# Mutating a minibinder against a DUF4160 protein

The target is a DUF4160 domain-containing protein from Hyphomicrobiales.

Target sequence: MPTIAIVDGIRIVIFFNDHDPPHFHGFLAEHRMRIDIAAVRSMDGGGTSAAERKLLAWTQEHRETLLAAWSDAQAGRTPRRIR

Starting binder: SSSSSESEGNLSEDDKDFIANIIMLAEYLHEETGIEALKDLENKAEKLFKDGKLTLKKMLEYMEEAAKSFTEENKEEKERFEKVIEWLKKRIAQ

Folding the sequences together gives this model.
Amino acid sequence: MPTIAIVDGIRIVIFFNDHDPPHFHGFLAEHRMRIDIAAVRSMDGGGTSAAERKLLAWTQEHRETLLAAWSDAQAGRTPRRIR
Amino acid sequence: SSSSSESEGNLSEDDKDFIANIIMLAEYLHEETGIEALKDLENKAEKLFKDGKLTLKKMLEYMEEAAKSFTEENKEEKERFEKVIEWLKKRIAQ
Repeated sequence: MPTIAIVDGIRIVIFFNDHDPPHFHGFLAEHRMRIDIAAVRSMDGGGTSAAERKLLAWTQEHRETLLAAWSDAQAGRTPRRIR
Repeated sequence: SSSSSESEGNLSEDDKDFIANIIMLAEYLHEETGIEALKDLENKAEKLFKDGKLTLKKMLEYMEEAAKSFTEENKEEKERFEKVIEWLKKRIAQ
């Protein structure tokens, strides 16, 4: 699985050739989350679960590296991992 | 010696990561569109991968077959999927 990071048990994935704006998916059990990287906001409307708030804080901290990983994925390259 | 036994497919580690991303994309697009051919692609690719027999060319065959099932109602998903087919074709040609 092309997981670029794991944040408090949440698997972070950036898909190939995904639509704008730059975003990632977070998977935790059956929960699926989408985070707009540049805006540092949830794309799934309304929900501010504990998991999403952790992802937002993490996104703020790693924003530039996440945008670079997005660029990798849009070029058909394996997205770089986030430490 | 085993007559049909190939050691495994000719996948580099980077090719394996590329394929894994395609399989995840197919699962995601199946959920978005309801196109069952994408689920079939996922199942076939996983089977050959576990058997060590998945090649880039076989993956392309599966993707091109699944692509026939997109309709005009799923134009954006179709374009996204076909771009990845183009990337796969370029990898095969290298």

All structures and changes in binding described here come from computation, not measurement.

## D14N + R80K

This pair is predicted to destabilize the complex. In the starting binder, Asp14 hydrogen-bonds to the target's Thr78, while Arg80 bonds to the backbone of target Phe16 and Asn17 and forms a salt bridge with Asp18. The mutant has no reliable docked structure. Lysine keeps the charge but may not reproduce arginine's spread of hydrogen bonds, though D14N could also be responsible.

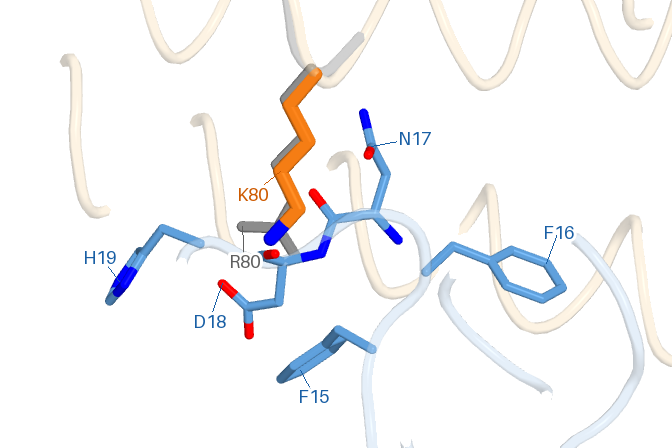
R80K overlaid on the earlier pose near target Phe16, Asn17 and Asp18, with the old side chain gray, the new one orange and target residues blue. Only one of the repeated predictions is pictured each time, with dashes for its possible hydrogen bonds; only those that persist from model to model count as bonds in the text.

## D17H + R80L

The design is expected to be a weaker binder than the start. Binder Asp17 originally rests against target Thr78. Histidine adds bulk there, while leucine at 80 can supply neither side-chain hydrogen bonds nor a salt bridge. The model cannot place this binder with confidence, and either mutation may be the cause.

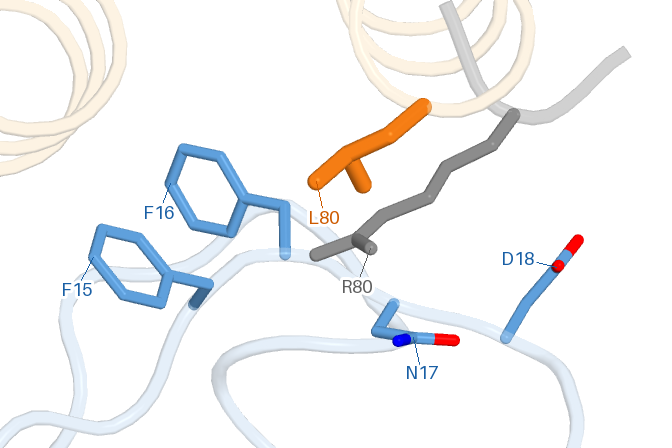
R80L beside target Phe15, Phe16, Asn17 and Asp18.

## F18E + M24F

Together, these mutations are predicted to destabilize the complex, leaving its arrangement uncertain. Binder Phe18 normally packs against target Phe16, and Met24 lies across the target's Met1, Pro2, Val13, Phe15 and Phe27. A charge beside Phe16 could be costly, as could a rigid ring in place of flexible methionine.

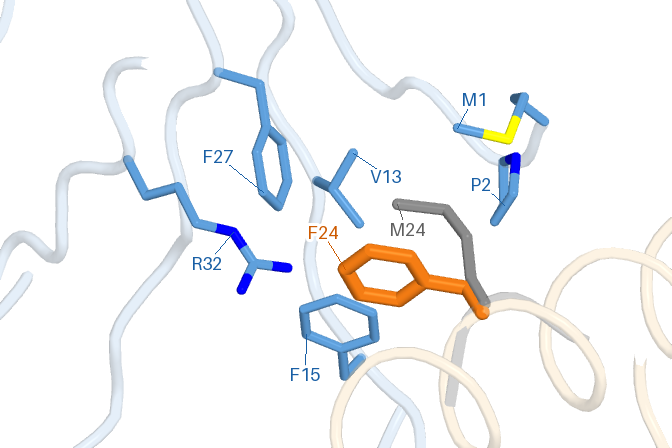
M24F overlaid on the earlier pose near target Pro2, Val13, Phe15 and Phe27.

## M24E + W87L

Predicted stability is about unchanged, so the starting binder remains the current lead. Binder Glu24 keeps methionine's contacts with target Pro2 and Phe15 and adds a salt bridge to Arg11. Binder Leu87 touches only target Phe16 and Gly76, whereas tryptophan also reached Asn17, Gln74 and Ala75.

Elsewhere in the binder, Arg80 loses its hydrogen bonds to the target backbone, Arg91 gains one to target Gly76, and Asn21 picks up target Phe15. The gains and losses may roughly cancel.

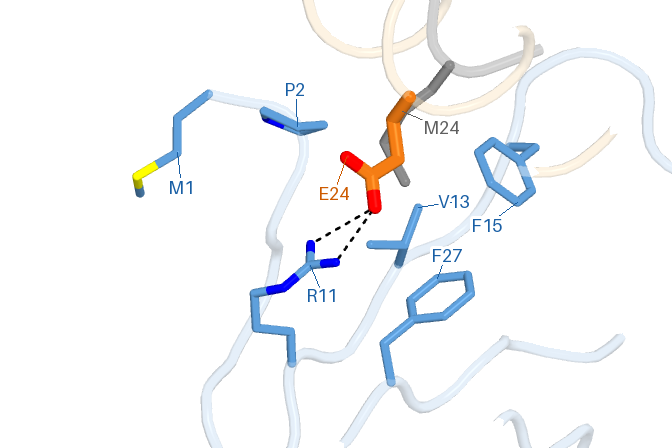
M24E among target Pro2, Arg11, Val13, Phe15 and Phe27.

## D17L + N21R

A weaker binder is expected from this combination. The binder's Asn21 sits against target Pro2 and Phe16 and hydrogen-bonds to the Phe16 backbone, a job that a long arginine may do poorly. D17L also removes a charge beside target Thr78. No dependable pose emerges to help separate these effects.

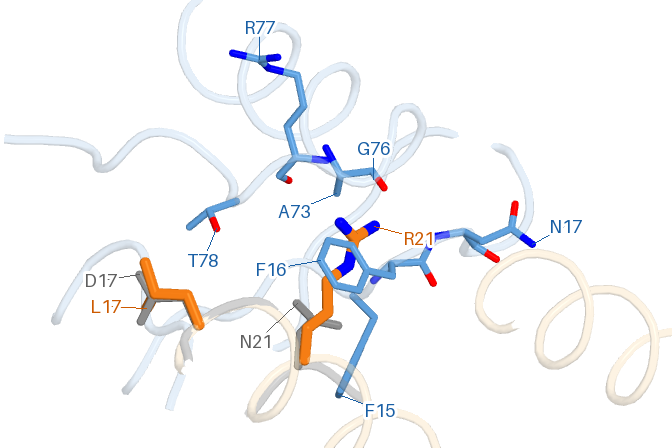
N21R and D17L overlaid on the earlier pose near target Phe15, Phe16, Asn17 and Thr78.

## L25Q

Glutamine here is predicted to destabilize the complex. Binder Leu25 only grazes target Phe15 and Phe16, yet the docking becomes uncertain without it. Such light contact explains little, though a polar amide may be unwelcome beside these rings or within the binder's own packing.

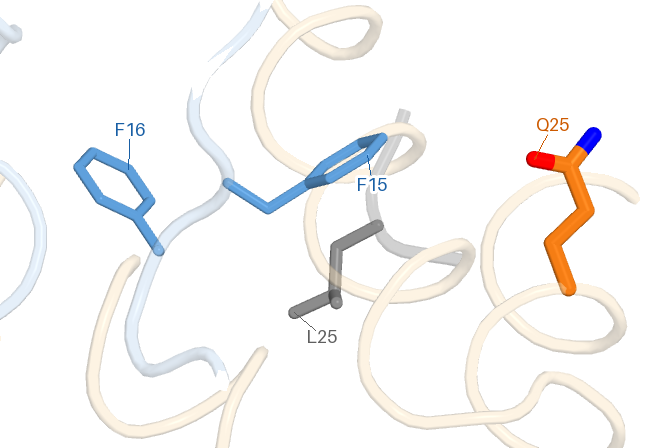
L25Q overlaid on the earlier pose beside target Phe15 and Phe16.

## W87F

This mutation is predicted to stabilize the complex, and the design becomes the current lead. Binder Phe87 keeps tryptophan's contacts with target Ala75 and Gly76 but gives up Phe16, Asn17 and Gln74. Meanwhile, binder Asn21 gains packing against target Phe15, Ile22 meets target Phe16, and Arg91 hydrogen-bonds to target Thr78. The smaller ring may let the surrounding helices settle closer.

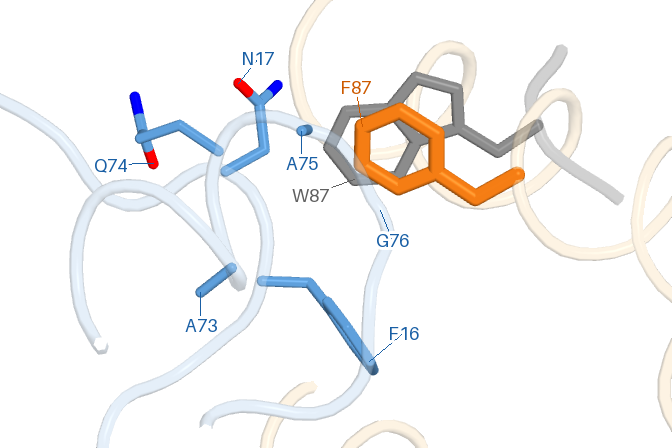
W87F near target Phe16, Asn17, Gln74, Ala75 and Gly76.

## M24V + F87M

Compared with the new lead, this is expected to be a weaker binder, and its placement is unresolved. Valine is short and less comfortable in a helix, so it may not span target Pro2, Val13, Phe15 and Phe27 as binder Met24 does. F87M simultaneously removes the flat ring lying against target Ala75 and Gly76.

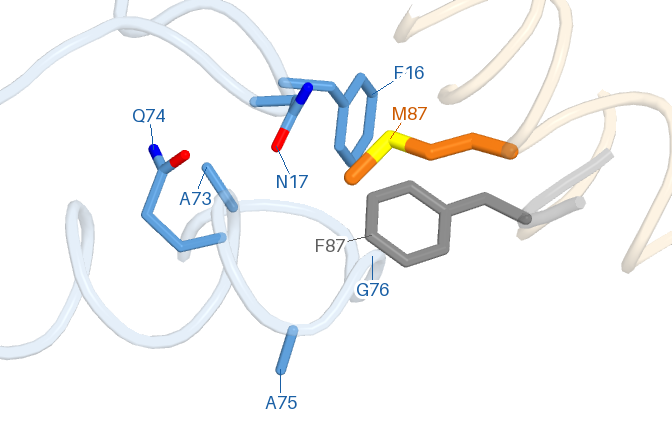
F87M near target Phe16, Gln74, Ala75 and Gly76.

## V84R

The complex is predicted to be greatly destabilized. Binder Val84 makes a compact, nonpolar contact with target Phe16, and the arginine variant yields no trustworthy pose. With these neighbors around it, the long, charged side chain may be hard to accommodate.

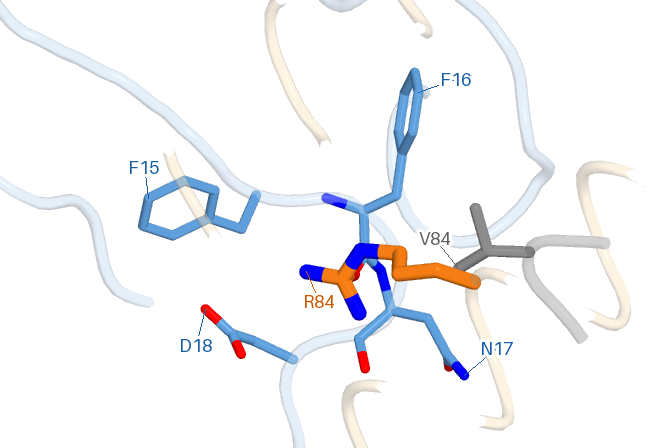
V84R beside target Phe15, Phe16, Asn17 and Asp18.

## L25N

Asparagine is expected to make a much weaker binder. In the current lead, Leu25 packs against target Phe15, and after the mutation no convincing complex is found. Together with L25Q, this suggests that the position prefers a hydrophobic side chain to an amide. Asparagine is also a poor helix former.

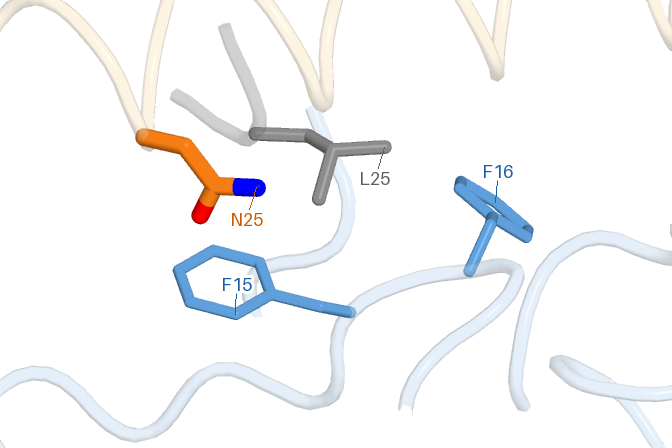
L25N beside target Phe15 and Phe16.

## F87L

Leucine is predicted to destabilize the complex, and the binding geometry becomes unclear. It remains hydrophobic, but its branched shape may cover target Ala75 and Gly76 less well than binder Phe87 does. Since phenylalanine also outperforms tryptophan, an intermediate size seems to suit this site.

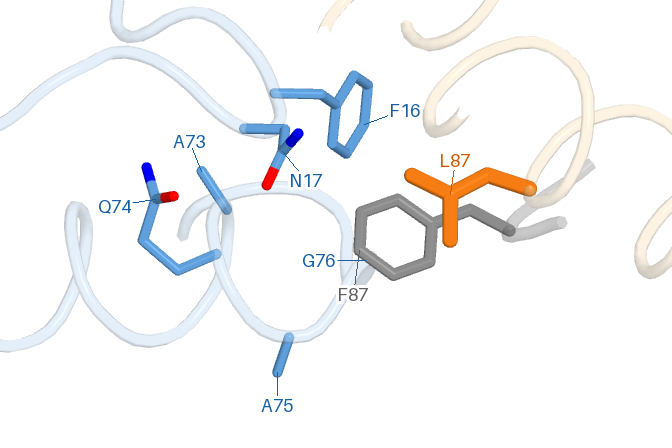
F87L near target Phe16, Gln74, Ala75 and Gly76.

## E77D

This design is expected to be a stronger binder and takes over as the current lead, carrying W87F with it. Binder Glu77 has no persistent contact with the target, and the shorter Asp77 merely brushes target His19. The contacts do not explain the gain.

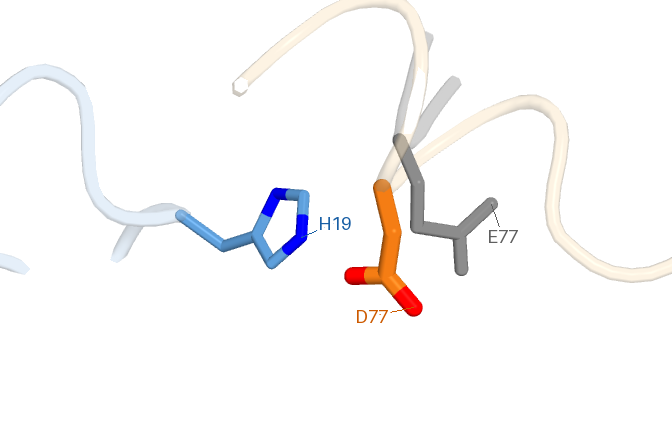
E77D near target His19.

## L29K + E61R

A large destabilization is predicted, with no well-defined complex. Neither Leu29 nor Glu61 of the binder touches the target consistently, so the contacts offer no explanation. Replacing a hydrophobic residue with a charge and reversing another charge could disturb the binder's own fold.

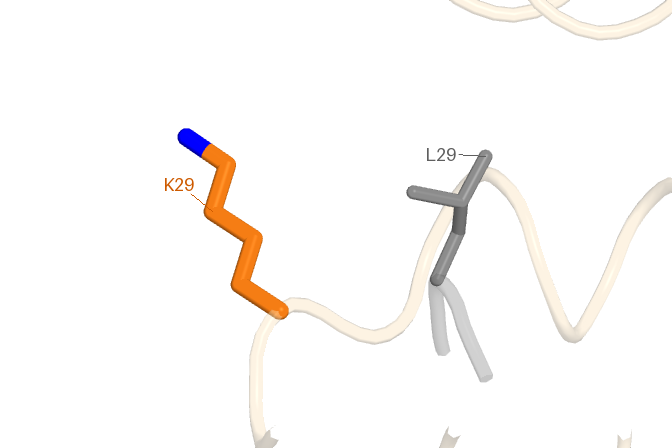
L29K overlaid on the earlier pose, with no target residue near enough to draw.

## I22L + V84R

This pair is predicted to stabilize the complex greatly, and both mutations join the current lead. Binder Leu22 packs against target Phe16, as isoleucine did. Binder Arg84 retains valine's contact with that ring, extends to target Asn17 and hydrogen-bonds to the backbone of both. Binder Arg80 gives up its bonds to that backbone and now touches target His19.

Arg84 thus appears to inherit Arg80's role. Yet V84R alone fared very poorly, before either I22L or E77D was present. One or both may help the arginine fit, but these designs do not tell us which.

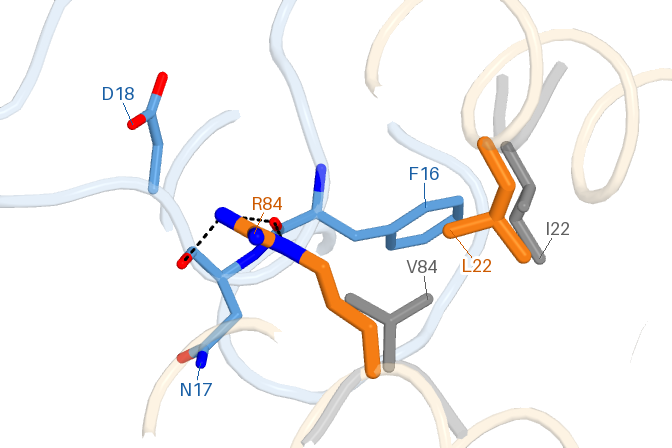
V84R and I22L near target Phe16, Asn17 and Asp18.

## R84M

Methionine is expected to give a far weaker binder, with no clear docking mode. It can mimic the nonpolar stem of binder Arg84, but not the tip that donates hydrogen bonds to the backbone of target Phe16 and Asn17. Those bonds probably matter in this lead.

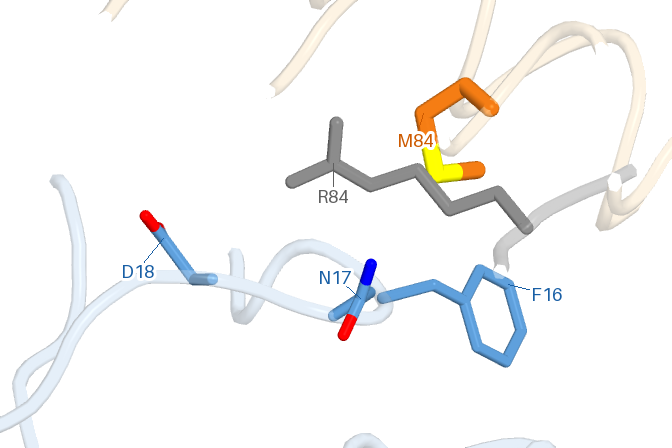
R84M beside target Phe16, Asn17 and Asp18.

## R84F

Phenylalanine, too, is predicted to destabilize the complex severely. A ring at binder position 84 could in principle pack against target Phe16, but it cannot donate arginine's hydrogen bonds, and the pose is again doubtful. Hydrophobic bulk seems an inadequate substitute.

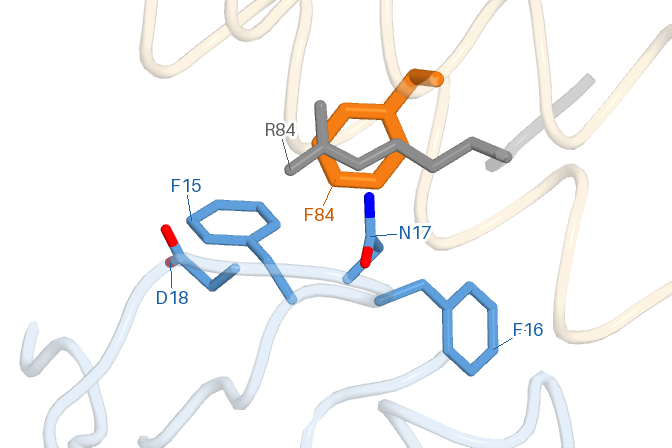
R84F beside target Phe15, Phe16, Asn17 and Asp18.

## Y28I + E31D

The expected result is a much weaker binder. Binder Tyr28 packs against target Phe15 and His25, whereas Ile28 keeps Phe15 and trades His25 for Phe27. Binder Asp31 preserves glutamate's salt bridge to target Arg32, but Leu22 loses touch with target Phe16. The missing tyrosine ring is a plausible cause, although the shorter acid might also pull the helix out of position.

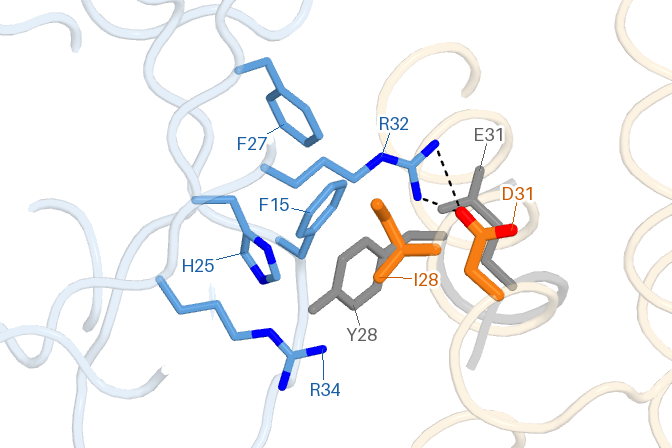
Y28I and E31D near target Phe15, His25, Phe27 and Arg32.

## R80Q + F87L

These mutations are predicted to destabilize the complex substantially. Binder Gln80 keeps arginine's contact with target His19 but loses Asn17 and Asp18. Binder Phe87 by now covers target Phe16, Gln74, Ala75 and Gly76, of which leucine retains only Phe16 and Gly76.

Binder Arg84 gains a salt bridge to target Asp18, but binder Leu22, Glu27 and Lys83 lose their respective contacts with target Phe16, Arg32 and Asn17. F87L was unfavorable alone and probably contributes, while R80Q's share is unknown.

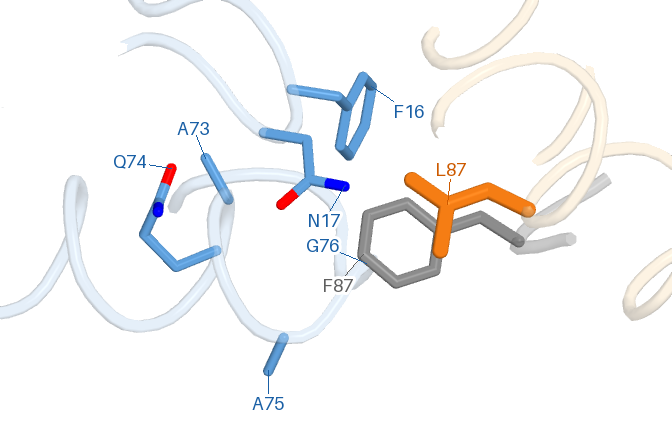
F87L near target Phe16, Gln74, Ala75 and Gly76.

## The final design

The best design carries I22L + E77D + V84R + W87F. It is expected to be a much stronger binder than the start, and its interface is modelled with confidence.

Final binder: SSSSSESEGNLSEDDKDFIANLIMLAEYLHEETGIEALKDLENKAEKLFKDGKLTLKKMLEYMEEAAKSFTEENKEDKERFEKRIEFLKKRIAQ

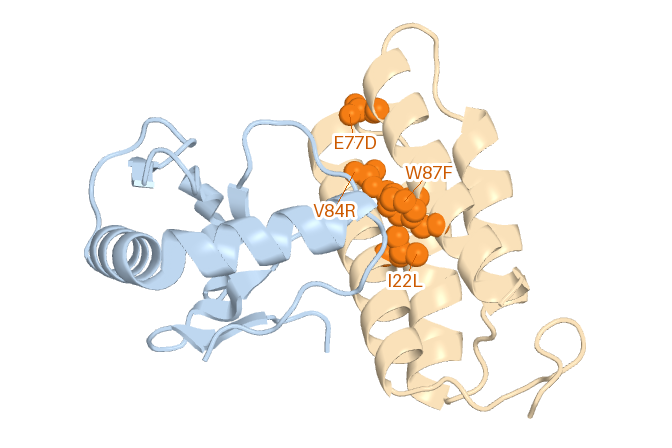
The final complex, with the target pale blue, the binder pale orange and the side chains that differ from the start as orange spheres.

## What this target wants

The predictions favor hydrophobic cover for the target's Phe15 and Phe16. The binder's first helix supplies Phe18, Leu22, Met24, Leu25 and Tyr28, with Asn21 bonding to the target backbone among them. Glutamate at 24 is tolerated alongside W87L, perhaps because it reaches target Arg11. At the edges, binder Glu27 and Glu31 pair with target Arg32, Asp17 pairs with target Arg81, and Asp14 bonds to target Thr78.

On the fourth helix, the predictions favor phenylalanine at 87 against the target's Gln74 to Gly76, and an arginine that bonds to the backbone of target Phe16 and Asn17. Position 84 serves best, but only in the design that also has Leu22 and Asp77.

They disfavor amides at binder position 25, leucine at 87, and methionine or phenylalanine in place of Arg84. Replacing Arg80, Asn21, Tyr28 or Leu29 also looks risky, though each was changed only as part of a pair.